An arginine on a helix of the target, a GIY-YIG nuclease family protein from Bacteroidota, was the most distinctive residue of the site considered here. Nearby lay an aspartate, a hydrophobic patch shared between helix and strand, and a loop bearing a glutamate. The binder was a 117-residue nanobody, numbered sequentially along its chain rather than by an antibody convention. All structures and changes in binding were computed, not measured.

Target sequence: MINYIVYILHSEKLNRYYIGYTSNFDLRLEFHKNAPPNKYTANAEDWTLFFNLICNTKAQALSIEKHIKNMKSKVYVENLIKYPEISQKLLIKFKSDS

Starting nanobody: QVQLVESGGGLVQSGDSLRLSCTASGRTFRIMFMGWYRQAPGKRRELVADIFDNGFTLYADSVKGRFTISRDNTKDTVYLQMNSLKPEDTAVYYCNAFHLSSGKDYWGKGTQVTVSS

Predicted complex (target, then binder):
Amino acid sequence: MINYIVYILHSEKLNRYYIGYTSNFDLRLEFHKNAPPNKYTANAEDWTLFFNLICNTKAQALSIEKHIKNMKSKVYVENLIKYPEISQKLLIKFKSDS
Amino acid sequence: QVQLVESGGGLVQSGDSLRLSCTASGRTFRIMFMGWYRQAPGKRRELVADIFDNGFTLYADSVKGRFTISRDNTKDTVYLQMNSLKPEDTAVYYCNAFHLSSGKDYWGKGTQVTVSS
Repeated sequence: MINYIVYILHSEKLNRYYIGYTSNFDLRLEFHKNAPPNKYTANAEDWTLFFNLICNTKAQALSIEKHIKNMKSKVYVENLIKYPEISQKLLIKFKSDS
Repeated sequence: QVQLVESGGGLVQSGDSLRLSCTASGRTFRIMFMGWYRQAPGKRRELVADIFDNGFTLYADSVKGRFTISRDNTKDTVYLQMNSLKPEDTAVYYCNAFHLSSGKDYWGKGTQVTVSS
């Protein structure tokens, strides 16, 4: 089974978010593959999984990942958890992407 | 440093249920990704279920719909509820904790589950 997942990691210490995409069924494999110290999480010990969204297609997931990255807004990222309807609207908006 | 202690294994019959527990000692349980793996004789250790710090869960296809992983951050404990057990579920079950920031895994010593026909 293949899952198309947009995910967001958070470090409270750094007050930073990292937005990513994976097609791995097992998110743990994704994180082992991209684990610190070689990338974005190297400067803190408190990175956690903040948000995840399962998408229907790779194209949809990539479009949503790009959209969230382009907002460049911590408030927008935080609102993804607070308002689940934002995620539903994103899935609809990018539904025709394939 | 994290230490993990599993419990709840045993000998059961096909169709029975069993609940495994894994208690963590050390700090940082709340931010750890927790999981259950299993290893049958002569086979490689394989993923059974993951539960992430935010409560998101993933399951191997072979156990989906039968097993449920959960966590209780107030007790530093992760559970695996195993329903409708089959002989092919026979294995040593290992608790795992993964610290995302360091990339380190911590493993329990395992608990035996044996399912007879």

The starting design, which served as the first lead, surrounded the target's Arg28 with binder residues Asp50, Asn96, Phe98 and Asp105. Its CDR2 lay against target Leu27 and Leu49, while CDR3 reached the target loop from Ala44 to Trp47.

## Design 1: positions 33 and 101

Phe33→Asn with Ser101→Asp, compared with the current lead, was predicted to reduce affinity greatly. In CDR1, Phe33 had packed against target Phe31 and Leu49; in CDR3, Ser101 had hydrogen-bonded to the backbone of target Ala44, Glu45 and Trp47. The variant could not be placed reliably. Losing a hydrophobic ring and bringing a negative charge near Glu45 were both plausible causes.

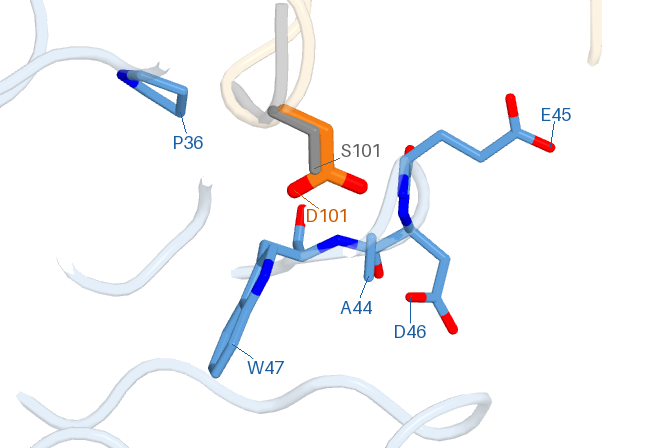
Ser101→Asp laid onto the earlier pose near target Ala44, Glu45 and Trp47, with the old side chain gray, the new one orange and target residues blue. Each close-up shows one of several predicted models, with close polar atoms joined by dashes; the text goes by what most predictions agree on, which may be fewer bonds.

## Design 2: position 53

With Asp53→Tyr in CDR2, predicted binding fell below the lead's. The aspartate had rested on target Thr48 and Leu49 and hydrogen-bonded to the Leu49 backbone. Tyrosine yielded no dependable pose, perhaps because its ring was too large to lie so close to the strand.

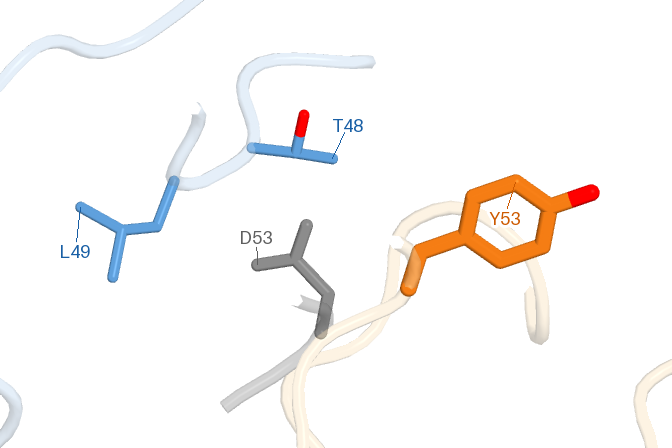
Asp53→Tyr beside target Thr48 and Leu49.

## Design 3: positions 58 and 96

Once Leu58→Pro and Asn96→Arg were in the sequence, computed affinity was far lower. Leu58 in CDR2 had only grazed target Phe25, Asp26 and Leu27, whereas Asn96 in CDR3 had hydrogen-bonded to target Arg28. The new arrangement was uncertain. An arginine facing Arg28 could have been repelled, and proline could have distorted the binder's backbone.

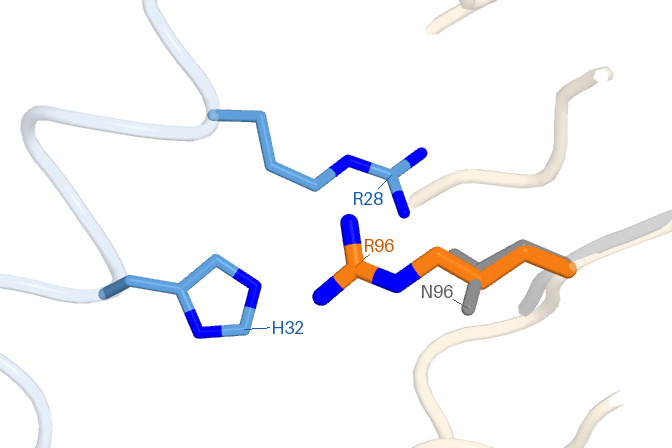
Asn96→Arg laid onto the earlier pose near target Arg28 and His32.

## Design 4: positions 100 and 102

The CDR3 substitutions Leu100→Ile and Ser102→Asp were predicted to weaken binding relative to the lead. Leu100 had nestled among target Leu9, Phe31, Trp47 and Thr48, while Ser102 had no consistent partner. No trustworthy pose emerged. Isoleucine branches nearer the backbone and may have fitted poorly, although the added charge could also have been responsible.

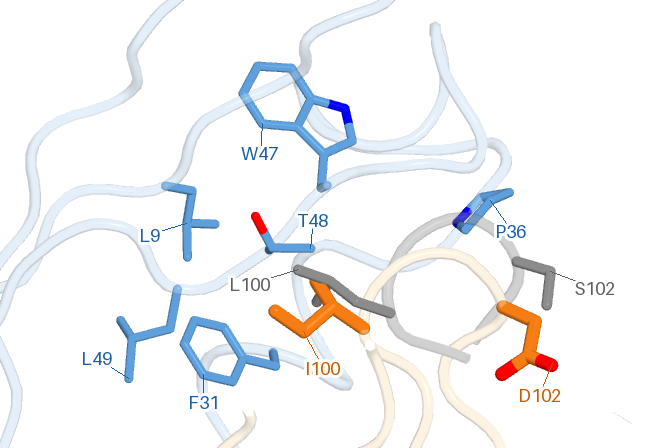
Leu100→Ile and Ser102→Asp, with target Leu9, Phe31, Trp47 and Thr48.

## Design 5: position 52

With Phe52→Tyr in CDR2, predicted binding rose above the lead's. The ring kept its packing against target Leu27 and Leu49, and the residue now also touched Asp26 and hydrogen-bonded to it and to the Leu27 backbone. The added hydroxyl probably satisfied polar groups at the edge of the hydrophobic patch. Elsewhere, binder Phe33 gained contact with target Arg28, and Leu100 lost contact with target Thr48. This design became the current lead.

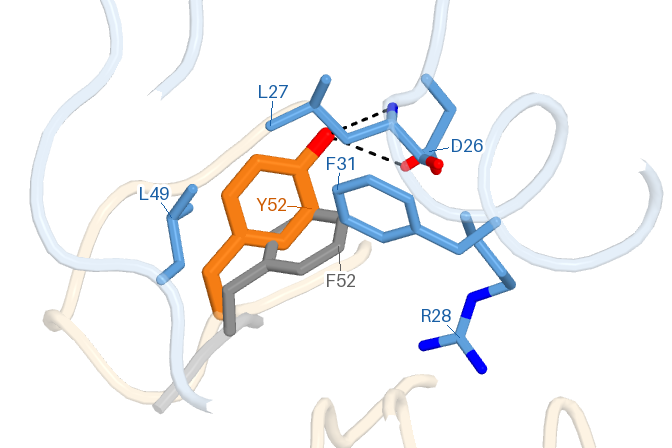
Phe52→Tyr among target Asp26, Leu27 and Leu49.

## Design 6: positions 58 and 105

Once Leu58→Val and Asp105→Arg were introduced, modelled affinity was much lower. In the current lead, Leu58 packed against target Phe25 and Asp26, and Asp105 in CDR3 formed a salt bridge with target Arg28 and a hydrogen bond with His32. The variant adopted a different pose: Arg105 paired with target Glu85, close to the like-charged Lys89, and Val58 brushed Ile92. Charge reversal opposite Arg28 was a likely cause, though it was not tested alone.

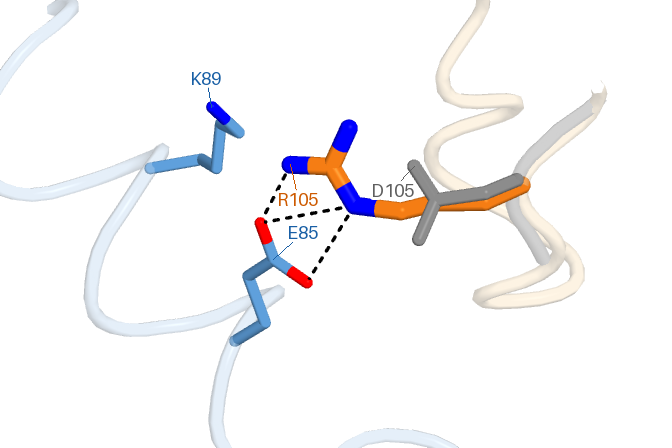
Asp105→Arg near target Glu85 and Lys89, with the old binder laid onto the new pose.

## Design 7: positions 35 and 101

Gly35→Arg with Ser101→Arg was predicted to reduce affinity sharply against the lead. Gly35 in CDR1 had lain just within reach of target Arg28, and Ser101 had contacted target Glu45 and Trp47, bonding to the latter's backbone. The complex could not be modelled with confidence. Both substitutions put a long side chain where a small one had been, and the first risked repulsion from Arg28.

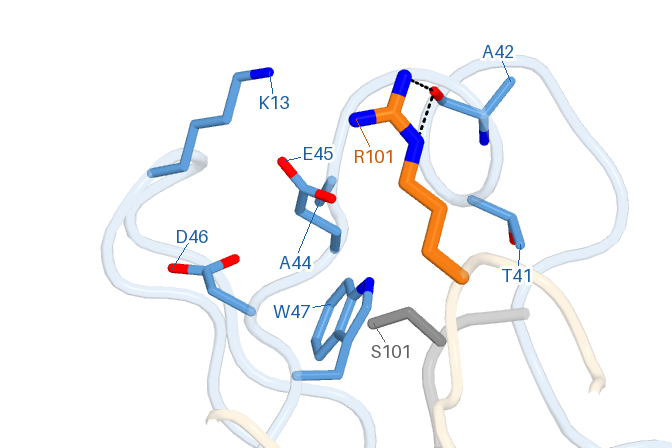
Ser101→Arg by target Ala44, Glu45, Asp46 and Trp47.

## Design 8: positions 31 and 101

With Ile31→Thr and Ser101→Gly, computed binding declined from the lead's. Ile31 in CDR1 had packed against target Thr48, but threonine made no lasting contact. Gly101 only skimmed the target loop, without serine's hydrogen bond to Trp47. Binder Leu100 regained contact with Thr48, while framework Tyr37 lost a hydrogen bond to target Arg28. Either trimmed side chain could have accounted for the decline.

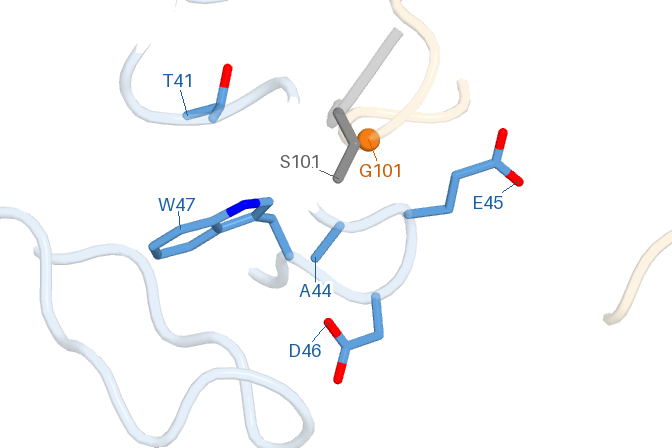
Ser101→Gly beside target Ala44, Glu45 and Trp47.

## Design 9: positions 59 and 102

Once Tyr59→Trp in CDR2 and Ser102→Gly in CDR3 were present, predicted affinity was far below the lead's, and no reliable pose remained. The original residues had made only glancing contact, with target Phe25 and Ala35 respectively, so the contacts did not explain the loss.

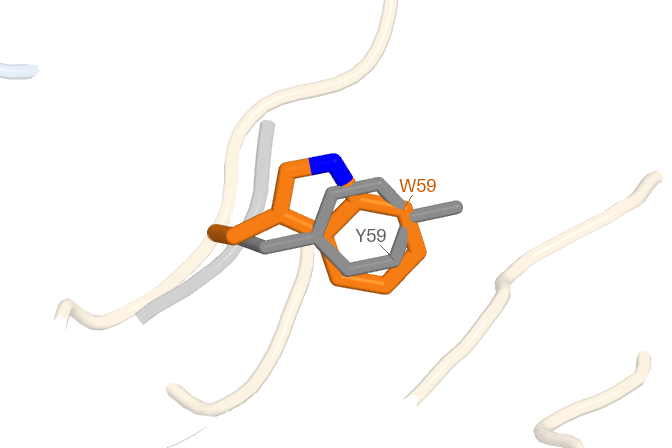
Tyr59→Trp, with no target residue close enough to be drawn.

## Design 10: position 58

Leu58→Phe, compared with the current lead, was predicted to lower affinity. Phenylalanine still packed against target Phe25 but no longer against Asp26, and binder Phe33 lost its contact with target Arg28. Leucine's shape apparently suited this edge of the site better.

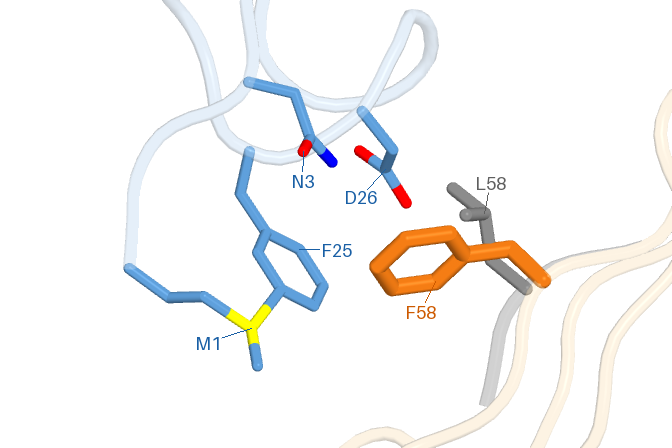
Leu58→Phe next to target Phe25 and Asp26.

## Design 11: positions 58 and 102

With Leu58→Thr and Ser102→Phe, predicted binding dropped steeply from the lead's. The binder's placement became uncertain. Threonine may have been too short and polar to reproduce leucine's packing on target Phe25 and Asp26, but the bulky ring at position 102, where serine had scarcely met the target, could equally have contributed.

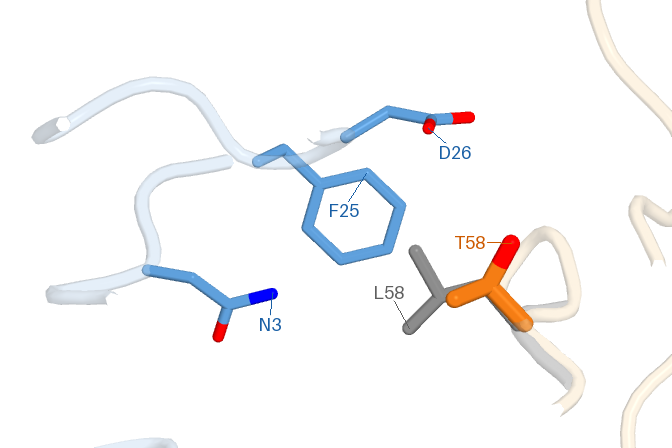
Leu58→Thr laid onto the earlier pose near target Phe25 and Asp26.

## Design 12: position 101

Once Ser101→Asp alone was in the lead's sequence, computed affinity was much lower. No convincing pose replaced the one in which serine bonded to the backbone of target Trp47. Aspartate is larger, cannot donate a hydrogen bond when ionized, and would have approached the acidic Glu45 and Asp46. This substitution might therefore have sufficed to explain design 1.

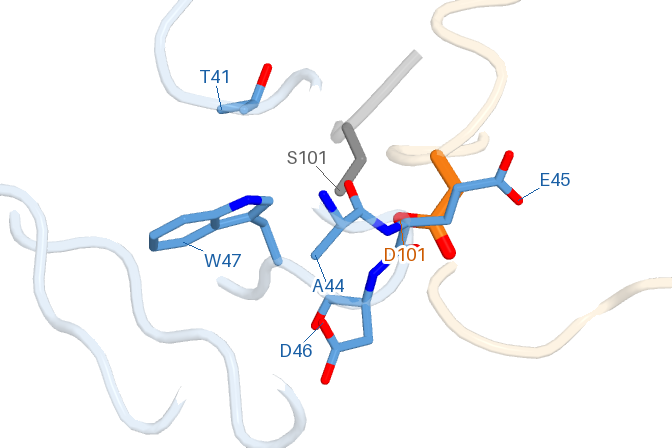
Ser101→Asp laid onto the earlier pose near target Glu45, Asp46 and Trp47.

## Design 13: positions 50 and 52

The CDR2 pair Asp50→Glu and Tyr52→Asn was predicted to reduce affinity greatly relative to the lead. Asp50 had formed a salt bridge with target Arg28 while lying close to the like-charged Asp26. The variant had no well-defined pose. Asparagine seemed unlikely to replace tyrosine's combination of hydrogen bonds and packing on target Leu27 and Leu49, but this design did not separate the two substitutions.

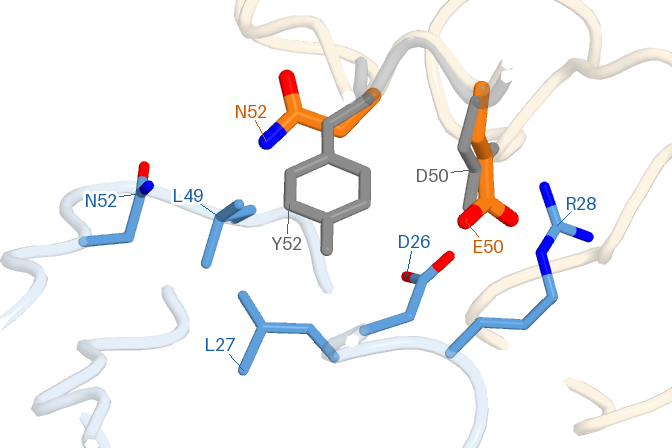
Tyr52→Asn and Asp50→Glu laid onto the earlier pose near target Asp26, Leu27, Arg28 and Leu49.

## Design 14: position 101

With Ser101→Val, modelled binding fell far below the lead's, and the pose was again unresolved. Valine is uncharged, so repulsion could not be the whole explanation at this position. Aspartate, arginine, glycine and valine all lacked serine's small hydroxyl side chain, which appeared well suited to bonding with the target loop's backbone.

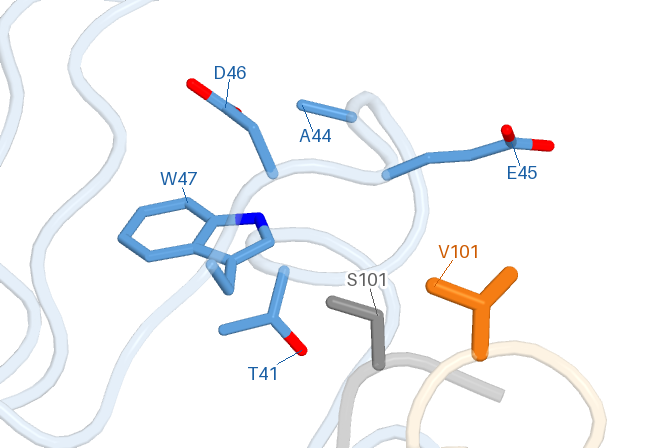
Ser101→Val by target Ala44, Glu45 and Trp47.

## Design 15: positions 50 and 53

Once Asp50→Glu and Asp53→Thr were in the sequence, predicted affinity was higher. Glu50 kept the salt bridge to target Arg28 and now packed against that residue rather than Asp26, although the like charge stayed close. Thr53 retained the contact with target Thr48 and the hydrogen bond to the Leu49 backbone, while packing on Leu49 was lost. Neither substitution could be credited separately, but the tolerance of glutamate pointed to Tyr52→Asn as the likelier liability in design 13. Both were carried into the new lead.

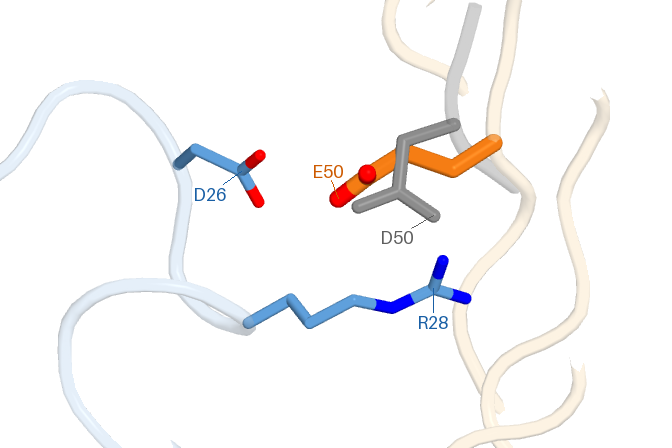
Asp50→Glu with target Asp26 and Arg28.

## Design 16: positions 28 and 32

Thr28→Asp with Met32→Phe, both in the binder's CDR1, was predicted to enhance affinity over the current lead. Neither position held a steady contact with the target before or after, but binder Arg27 gained a salt bridge with target Glu45. The substitutions may have acted indirectly by reshaping CDR1, and both were retained.

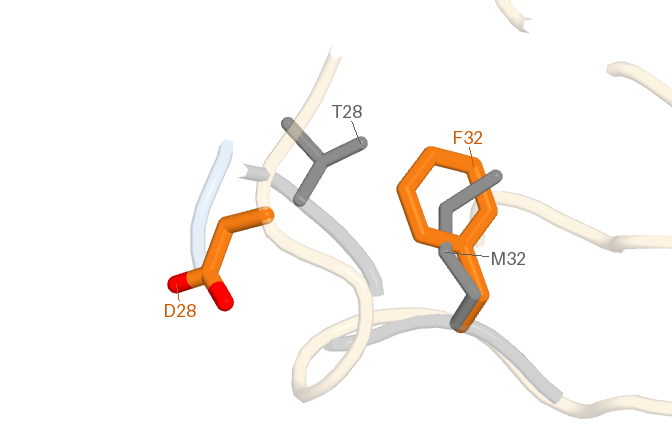
Thr28→Asp and Met32→Phe, with no target residue close enough to be drawn.

## What the predictions favored

Design 16 was the best overall, with a confidently modelled interface and predicted binding far stronger than at the start. It carried Thr28→Asp, Met32→Phe, Asp50→Glu, Phe52→Tyr and Asp53→Thr.

Final nanobody: QVQLVESGGGLVQSGDSLRLSCTASGRDFRIFFMGWYRQAPGKRRELVAEIYTNGFTLYADSVKGRFTISRDNTKDTVYLQMNSLKPEDTAVYYCNAFHLSSGKDYWGKGTQVTVSS

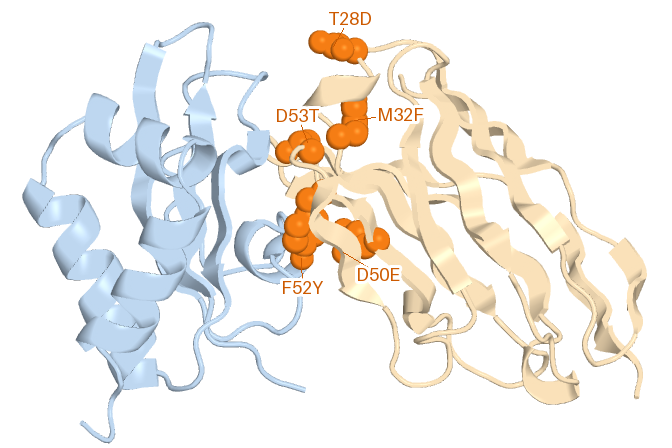
The final complex, with the target pale blue, the binder pale orange and side chains that differ from the start as orange spheres.

Around target Arg28, the predictions favored acidic, polar and aromatic partners: binder Asp105 for a salt bridge, Tyr37 for a hydrogen bond, and Phe33 and Phe98 for packing. Glu50 was accommodated, although the final model no longer showed its salt bridge and kept it near target Asp26. Every design that added an arginine near Arg28 fared much worse, always alongside a second substitution.

The target's hydrophobic surface, including Leu9, Phe25, Leu27, Phe31, Leu49 and Ile54, was covered by binder Phe33, Tyr52, Phe56, Leu58, Phe98 and Leu100. The clearest preference was for tyrosine at position 52, which both packed and hydrogen-bonded. Exposed target backbone was best met by compact polar residues, Thr53 at Leu49 and Ser101 at the Ala44 to Trp47 loop, with binder Arg27 pairing with Glu45 nearby. The predictions argued against a bulky ring at position 53 or 58, and against every replacement tried for Ser101.